# Mutations at the interface between a minibinder and a copper-binding protein

## The target surface

The binder covered a patch of loops and neighbouring helices on a copper-binding protein from Gammaproteobacteria. The patch mixed nonpolar leucine, methionine and proline side chains with charged residues and backbone groups available for hydrogen bonding.

Target sequence: MKSPIAAVVALACAASGGALAHGAHGFAFGQPAPAAKARRTVEIDMDEMRFAPDTLAVEDGQTVRFVVRNRGRLLHEFNLGDAALHAAHRQEMLDMLQAGTITGTAIASHGAHDDPNSVLVAPGRTGELVWRFTGPGELEIACNLPGHAEAGMVGRLRID

Starting minibinder, 73 residues: MGNLYKIFLGLVIGIARGDEDAEKEFKEKLKEIPDEELAKEFKEVYDKVKSEEMSEEEAYDKLNELFNKFRKR

Structure prediction before any mutation:
Amino acid sequence: MKSPIAAVVALACAASGGALAHGAHGFAFGQPAPAAKARRTVEIDMDEMRFAPDTLAVEDGQTVRFVVRNRGRLLHEFNLGDAALHAAHRQEMLDMLQAGTITGTAIASHGAHDDPNSVLVAPGRTGELVWRFTGPGELEIACNLPGHAEAGMVGRLRID
Amino acid sequence: MGNLYKIFLGLVIGIARGDEDAEKEFKEKLKEIPDEELAKEFKEVYDKVKSEEMSEEEAYDKLNELFNKFRKR
Repeated sequence: MKSPIAAVVALACAASGGALAHGAHGFAFGQPAPAAKARRTVEIDMDEMRFAPDTLAVEDGQTVRFVVRNRGRLLHEFNLGDAALHAAHRQEMLDMLQAGTITGTAIASHGAHDDPNSVLVAPGRTGELVWRFTGPGELEIACNLPGHAEAGMVGRLRID
Repeated sequence: MGNLYKIFLGLVIGIARGDEDAEKEFKEKLKEIPDEELAKEFKEVYDKVKSEEMSEEEAYDKLNELFNKFRKR
């Protein structure tokens, strides 16, 4: 019964008919997936403005469960995207910071961050992101909290 | 203005970690803040981070607080 939100996401994926041409909210590199479908778990540590590991490879068609631990003192994000998605999301995060929906250390309103390719993790907490990768290519892993990617909080993910 | 604000948030992290390029850029970017009162407040945060009187997380939140205070004008 854990992760009923993941079950809802899986239902949305099924309702979408598995079509990758769902342009309005589709991702060229895959879609969210239920944790029960993940055959691989990857642990990500976030501390001191970096991801560990900061370089990953996954296989086309693979479903991966990311367990993301924030061992630092600031709010951090684990976000999967290409350059365009990250640029747009960095502006979104700046707007949220200015509105007080997030701070440098906390999520003040948990409903404000609804991006399926991302998880926000408060200091000392653990988050989860489950993703089914499609289409060979290269992605950027980033924390899009204002200033964090600029301070070096980025990584690479290759889909083979 | 959003871009300058974002730059300062990143630079204060670098200053807290002893990054000399971040220190230099912070001081140069202070000249680009049109509001003299805000620029003075940012300089005070810089000084406190350099002296370790203020932590990186405190400085980050303080800069955001200051920007929001002056943005509402």

The binder met this surface with helices 1 and 4. Each mutant was built on the best design so far, called the baseline, and compared with it. All structures and binding effects were computed, and only experiments could confirm them.

## Contacts around the target's P146 and L97

The first mutant was L9->F + R71->W. Binder L9, in helix 1, had rested against target P146, while R71, in helix 4, had hydrogen-bonded to the backbone of target Q98. With these mutations, predicted affinity fell. No reliable bound arrangement emerged. The bulky rings may have been hard to accommodate, but neither could be blamed individually.

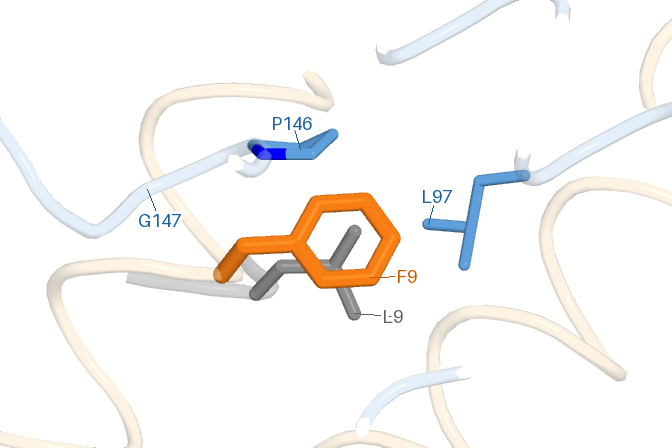
L9->F near target L97, P146 and G147, with the old side chain in gray, the new one in orange and target residues in blue. Throughout, dashed lines are the polar contacts of just the one model drawn; the text goes by what most predictions agree on, which may be fewer bonds.

L9->P changed only the leucine beside target P146. This mutant's engagement with the target was predicted to fade, and its placement was uncertain. Proline lacks the backbone NH that helical hydrogen bonding requires, so it probably disturbed helix 1.

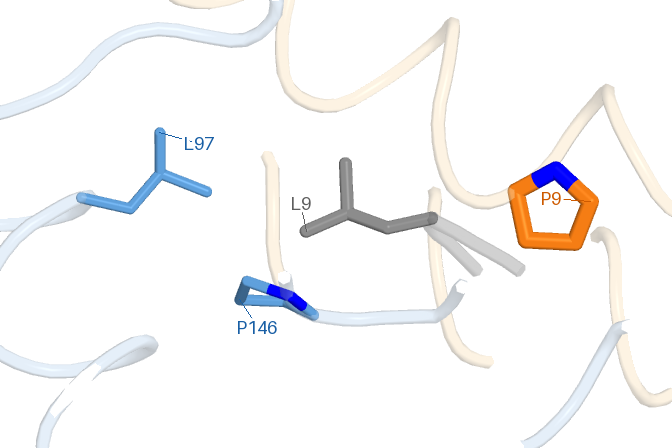
L9->P beside target L97 and P146.

Y60->G removed a helix 4 tyrosine that had touched target L97, G104, P146 and H148 and hydrogen-bonded to the P146 backbone. The prediction showed essentially no change from the baseline, and the mutation was not kept. G60 made no lasting contact, and the binder sat differently on the target. That rearrangement may have offset the loss, so the result did not show that tyrosine was dispensable in the original orientation.

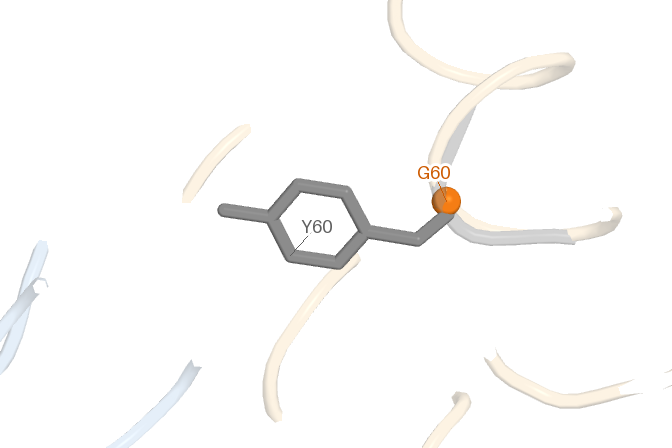
Y60->G, with the old binder superimposed on the new pose and no target residue near enough to draw.

R17->E + N64->L altered both helices. Binder R17 had lain against target E48 and M49, hydrogen-bonding to the E48 backbone, and binder N64 had touched target L97 and bonded to its backbone. What the pair produced was weaker predicted binding, with no dependable docking. Repulsion between the new glutamate and target E48 was one possible cause, and the leucine side chain's inability to hydrogen-bond was another.

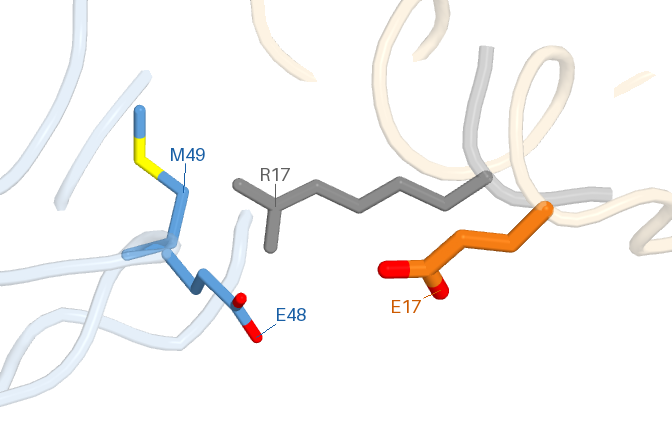
R17->E near target E48 and M49, with the mutant superimposed on the earlier pose.

L9->A + D61->A shortened the leucine next to target P146 and a helix 4 aspartate that had hydrogen-bonded to the backbone of target G104. The mutant was predicted to bind worse and was dropped. Its position on the target was unresolved. Reduced nonpolar contact, the missing hydrogen-bonding group or both could have been responsible.

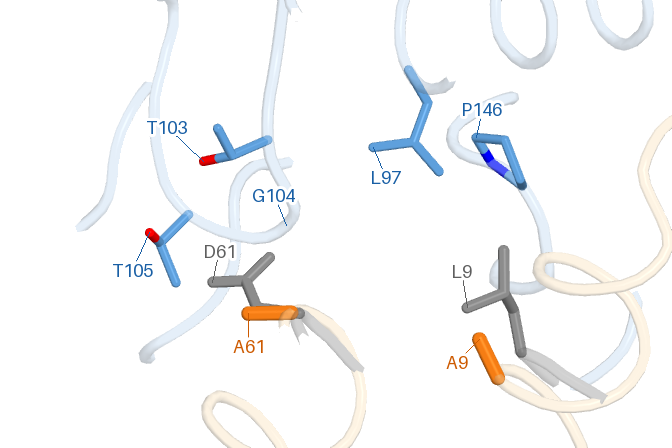
L9->A + D61->A superimposed on the earlier pose, near target L97, T103, G104, T105 and P146.

N64->Q lengthened the binder side chain that had bonded to the backbone of target L97. When it was introduced, computed binding weakened and no well-defined complex formed. Because glutamine keeps the amide but adds a methylene group, the result suggested that reach mattered here as well as polarity.

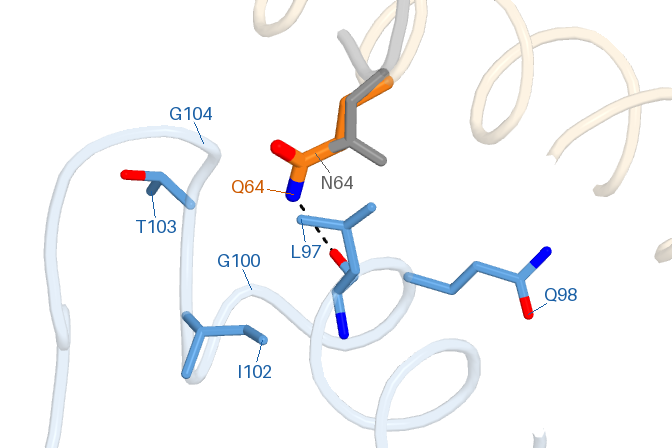
N64->Q among target L97, Q98, G100, I102, T103 and G104.

## Contacts around the target's L74 and H148

K6->V + I13->F replaced two helix 1 residues, of which K6 had touched target P146 and I13 target M49. Through these mutations, predicted affinity rose sharply, and the mutant became the baseline.

V6 lay against target L94 and E150, while F13 kept the M49 contact and also reached target L74, H148 and A151. Binder L9 no longer packed against target P146, and binder R17 lost its contacts with target E48. The phenyl ring probably filled a largely nonpolar site that isoleucine could not span, and valine may have suited target L94 better than a charged lysine. Their separate contributions were not established.

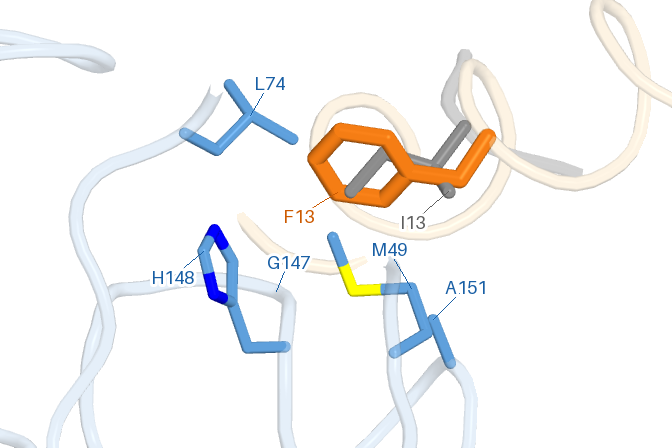
I13->F among target M49, L74, G147, H148 and A151.

Y60->L + D61->N was built on this new baseline. Binder Y60 had stretched from target L97 and G104 to P146 and H148, and binder D61 had bonded to the G104 backbone. The mutant's modelled engagement faded greatly, leaving no trustworthy placement. Leucine lacks tyrosine's ring and hydroxyl, and asparagine is generally a weaker hydrogen-bond acceptor than aspartate, so either could have loosened helix 4 from the target.

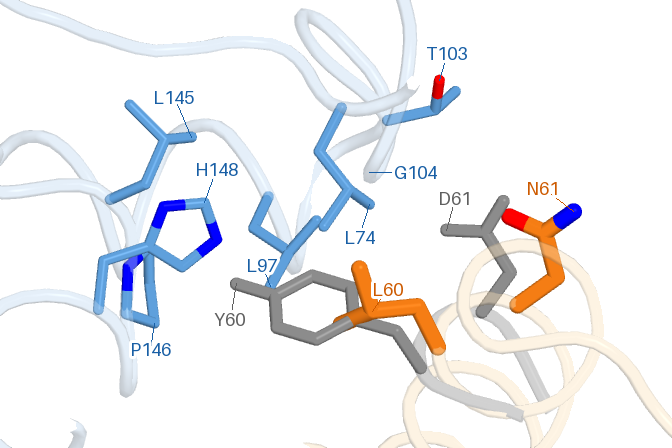
Y60->L + D61->N superimposed on the earlier pose, near target residues including L97, G104, P146 and H148.

E57->Y + Y60->W enlarged the same tyrosine and replaced a helix 4 glutamate that had lain along target R73, L74 and T105. The prediction was a large regression from the baseline. Y57 touched target E48, R73 and L74. W60 retained target L97, G104 and the P146 backbone bond, but no longer packed against P146 or H148.

The binder also shifted. Its E56 moved away from the like charge of target E48, but F13 lost target H148 and D61 lost its bond to target G104. The larger side chains may have displaced neighbouring contacts.

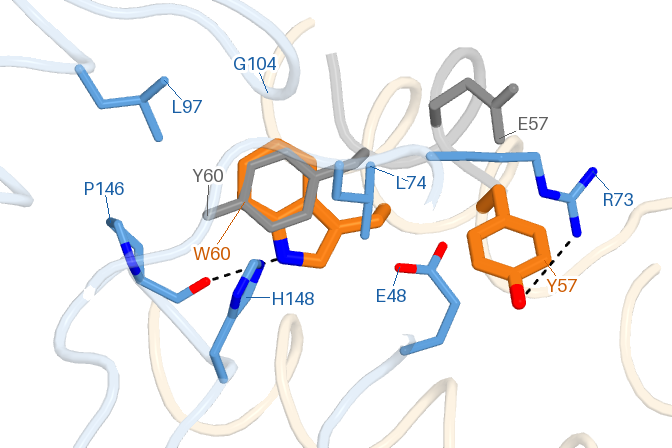
E57->Y + Y60->W with target E48, R73, L74, L97, G104, P146 and H148.

## The centre and margins of the binding face

K69->E reversed the charge of a helix 4 residue that had no persistent contact with the target. What it produced was essentially unaltered predicted binding, so lysine stayed. E69 made no regular contact either, which probably explained the indifference to charge.

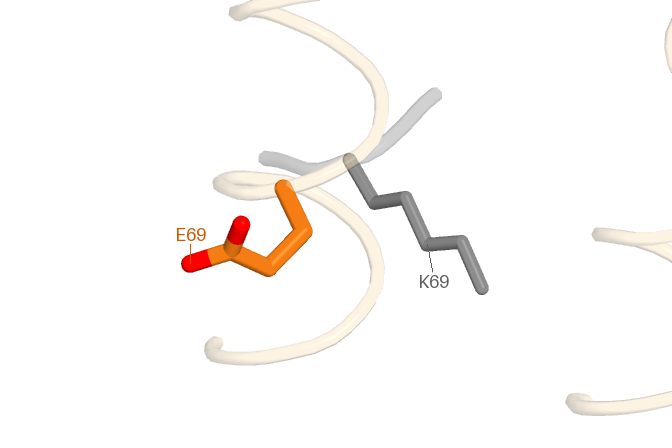
K69->E, with no target residue close enough to be shown.

L9->M exchanged a binder leucine that by now only grazed target L97, P146 and G147. The mutant showed no clear predicted gain or loss and was set aside. M9 rested against target L97, suggesting that a flexible, helix-compatible side chain of similar size could stand in for leucine.

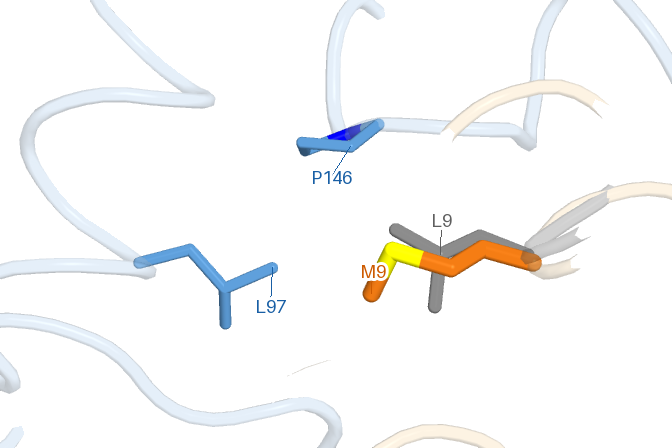
L9->M near target L97 and P146, with the old binder superimposed on the new pose.

F13->I + D61->I removed the binder ring lying among target M49, L74, H148 and A151, along with the aspartate bonded to target G104. When both were introduced, computed binding weakened severely, and the binder could not be placed reliably. V6 was still present and evidently could not compensate. The result was consistent with an important role for F13, although the change at position 61 prevented a clean test.

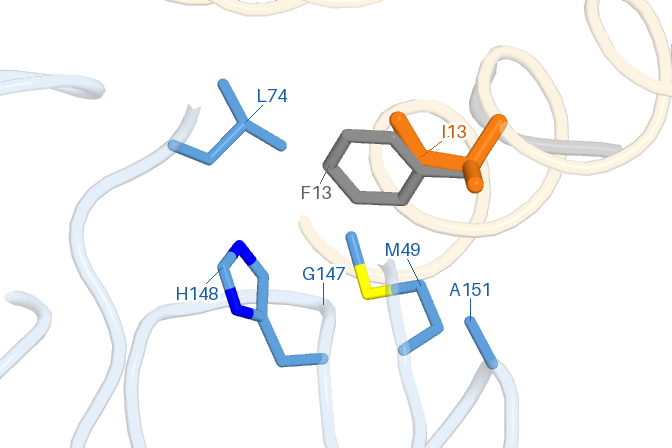
F13->I among target M49, L74, G147, H148 and A151.

## The edges near the target's Q98 and R73

F67->Y added a hydroxyl to a helix 4 ring that had only brushed target Q98. With this modification, predicted affinity held steady, and the baseline was unchanged. Y67 remained in marginal contact with Q98. Binder N68 gained packing against that glutamine, apparently too little to matter.

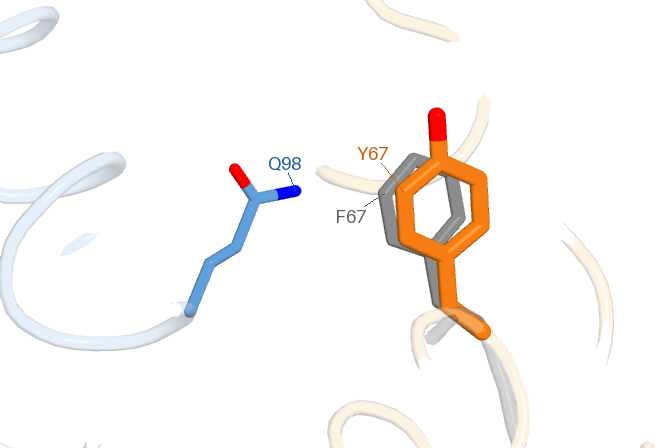
F67->Y beside target Q98.

Y5->L replaced a helix 1 tyrosine that had leaned on target L94. The mutant's engagement was predicted to intensify, and it became the baseline. L5 lay against target Q98 instead. Leucine may have fitted the target helix more easily or favored the binder's own helix, but the exchange of contacts alone did not explain the gain.

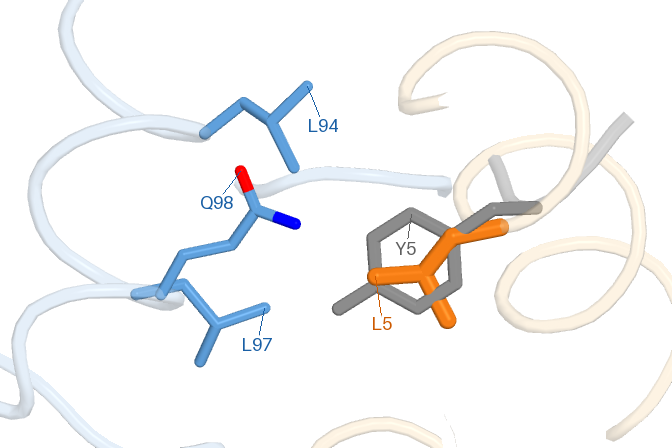
Y5->L near target L94, L97 and Q98.

L5->A then trimmed the leucine touching target Q98. The computed result was a regression from the baseline. A5 held no stable contact with the target. Since alanine also favors helices, the loss suggested that this position needed enough length to reach across the interface.

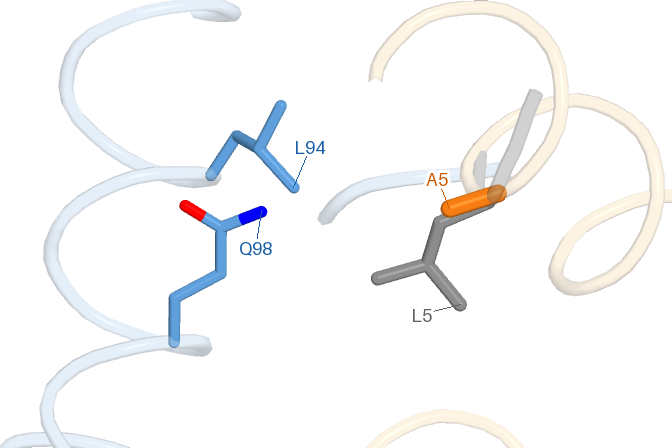
L5->A near target L94 and Q98.

E56->P replaced a helix 4 glutamate in faint contact with target R73 and L74. What it produced was much weaker predicted binding. P56 made no sustained contact, binder E57 came close to the like-charged target E48, and binder F13 lost target H148. Proline probably altered the local backbone, letting a peripheral mutation disturb central contacts.

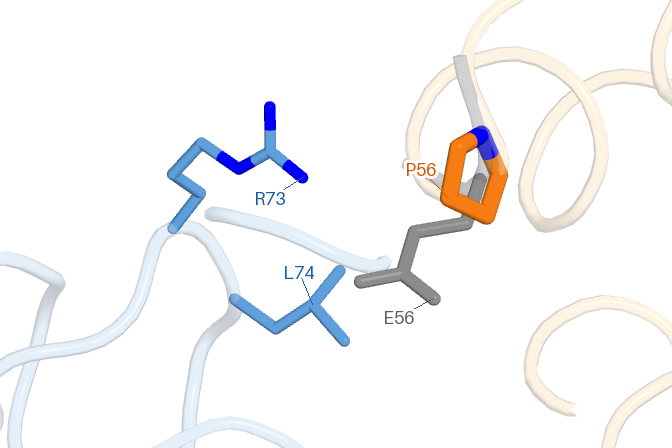
E56->P near target R73 and L74.

## The interface as a whole

The best design carried Y5->L + K6->V + I13->F. It was predicted to bind far better than the starting design, and its interface was modelled with confidence.

Final sequence: MGNLLVIFLGLVFGIARGDEDAEKEFKEKLKEIPDEELAKEFKEVYDKVKSEEMSEEEAYDKLNELFNKFRKR

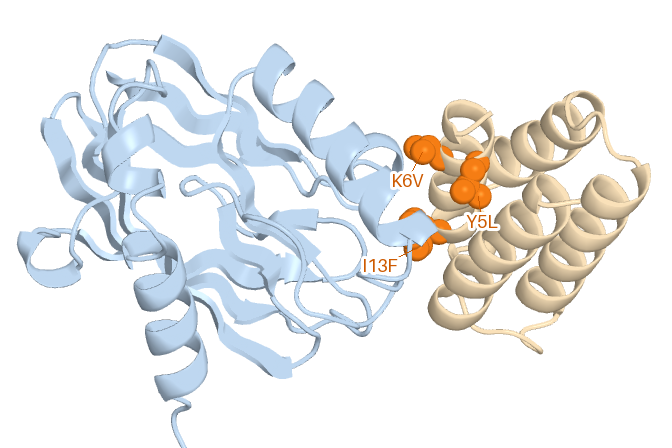
The final complex, with the target in pale blue, the binder in pale orange and the side chains changed from the start as orange spheres.

On binder helix 1, the predictions favored nonpolar side chains: an aromatic ring at position 13 against target M49, L74, H148 and A151, together with valine at position 6 against target L94, P146 and E150. At position 5, facing target Q98, leucine was preferred to both tyrosine and alanine.

On helix 4, they favored keeping the original, more polar set. Binder Y60 combined ring packing with a hydrogen bond to the target's P146 backbone, and binder E57 formed a salt bridge with target R73. The short side chains of binder D61, N64 and N68 bonded to the backbone at target G104, L97 and Q98, respectively. Of these, only N64 was supported by a single mutation. N68 was never varied, and the case for E57, Y60 and D61 rested on paired mutations, since removing Y60 from the starting design gave a different pose with similar predicted binding.

Methionine at binder position 9, tyrosine at 67 and glutamate at 69 were tolerated without benefit. The predictions argued against proline at 9 or 56, a longer amide at 64, and enlarging 57 and 60 together.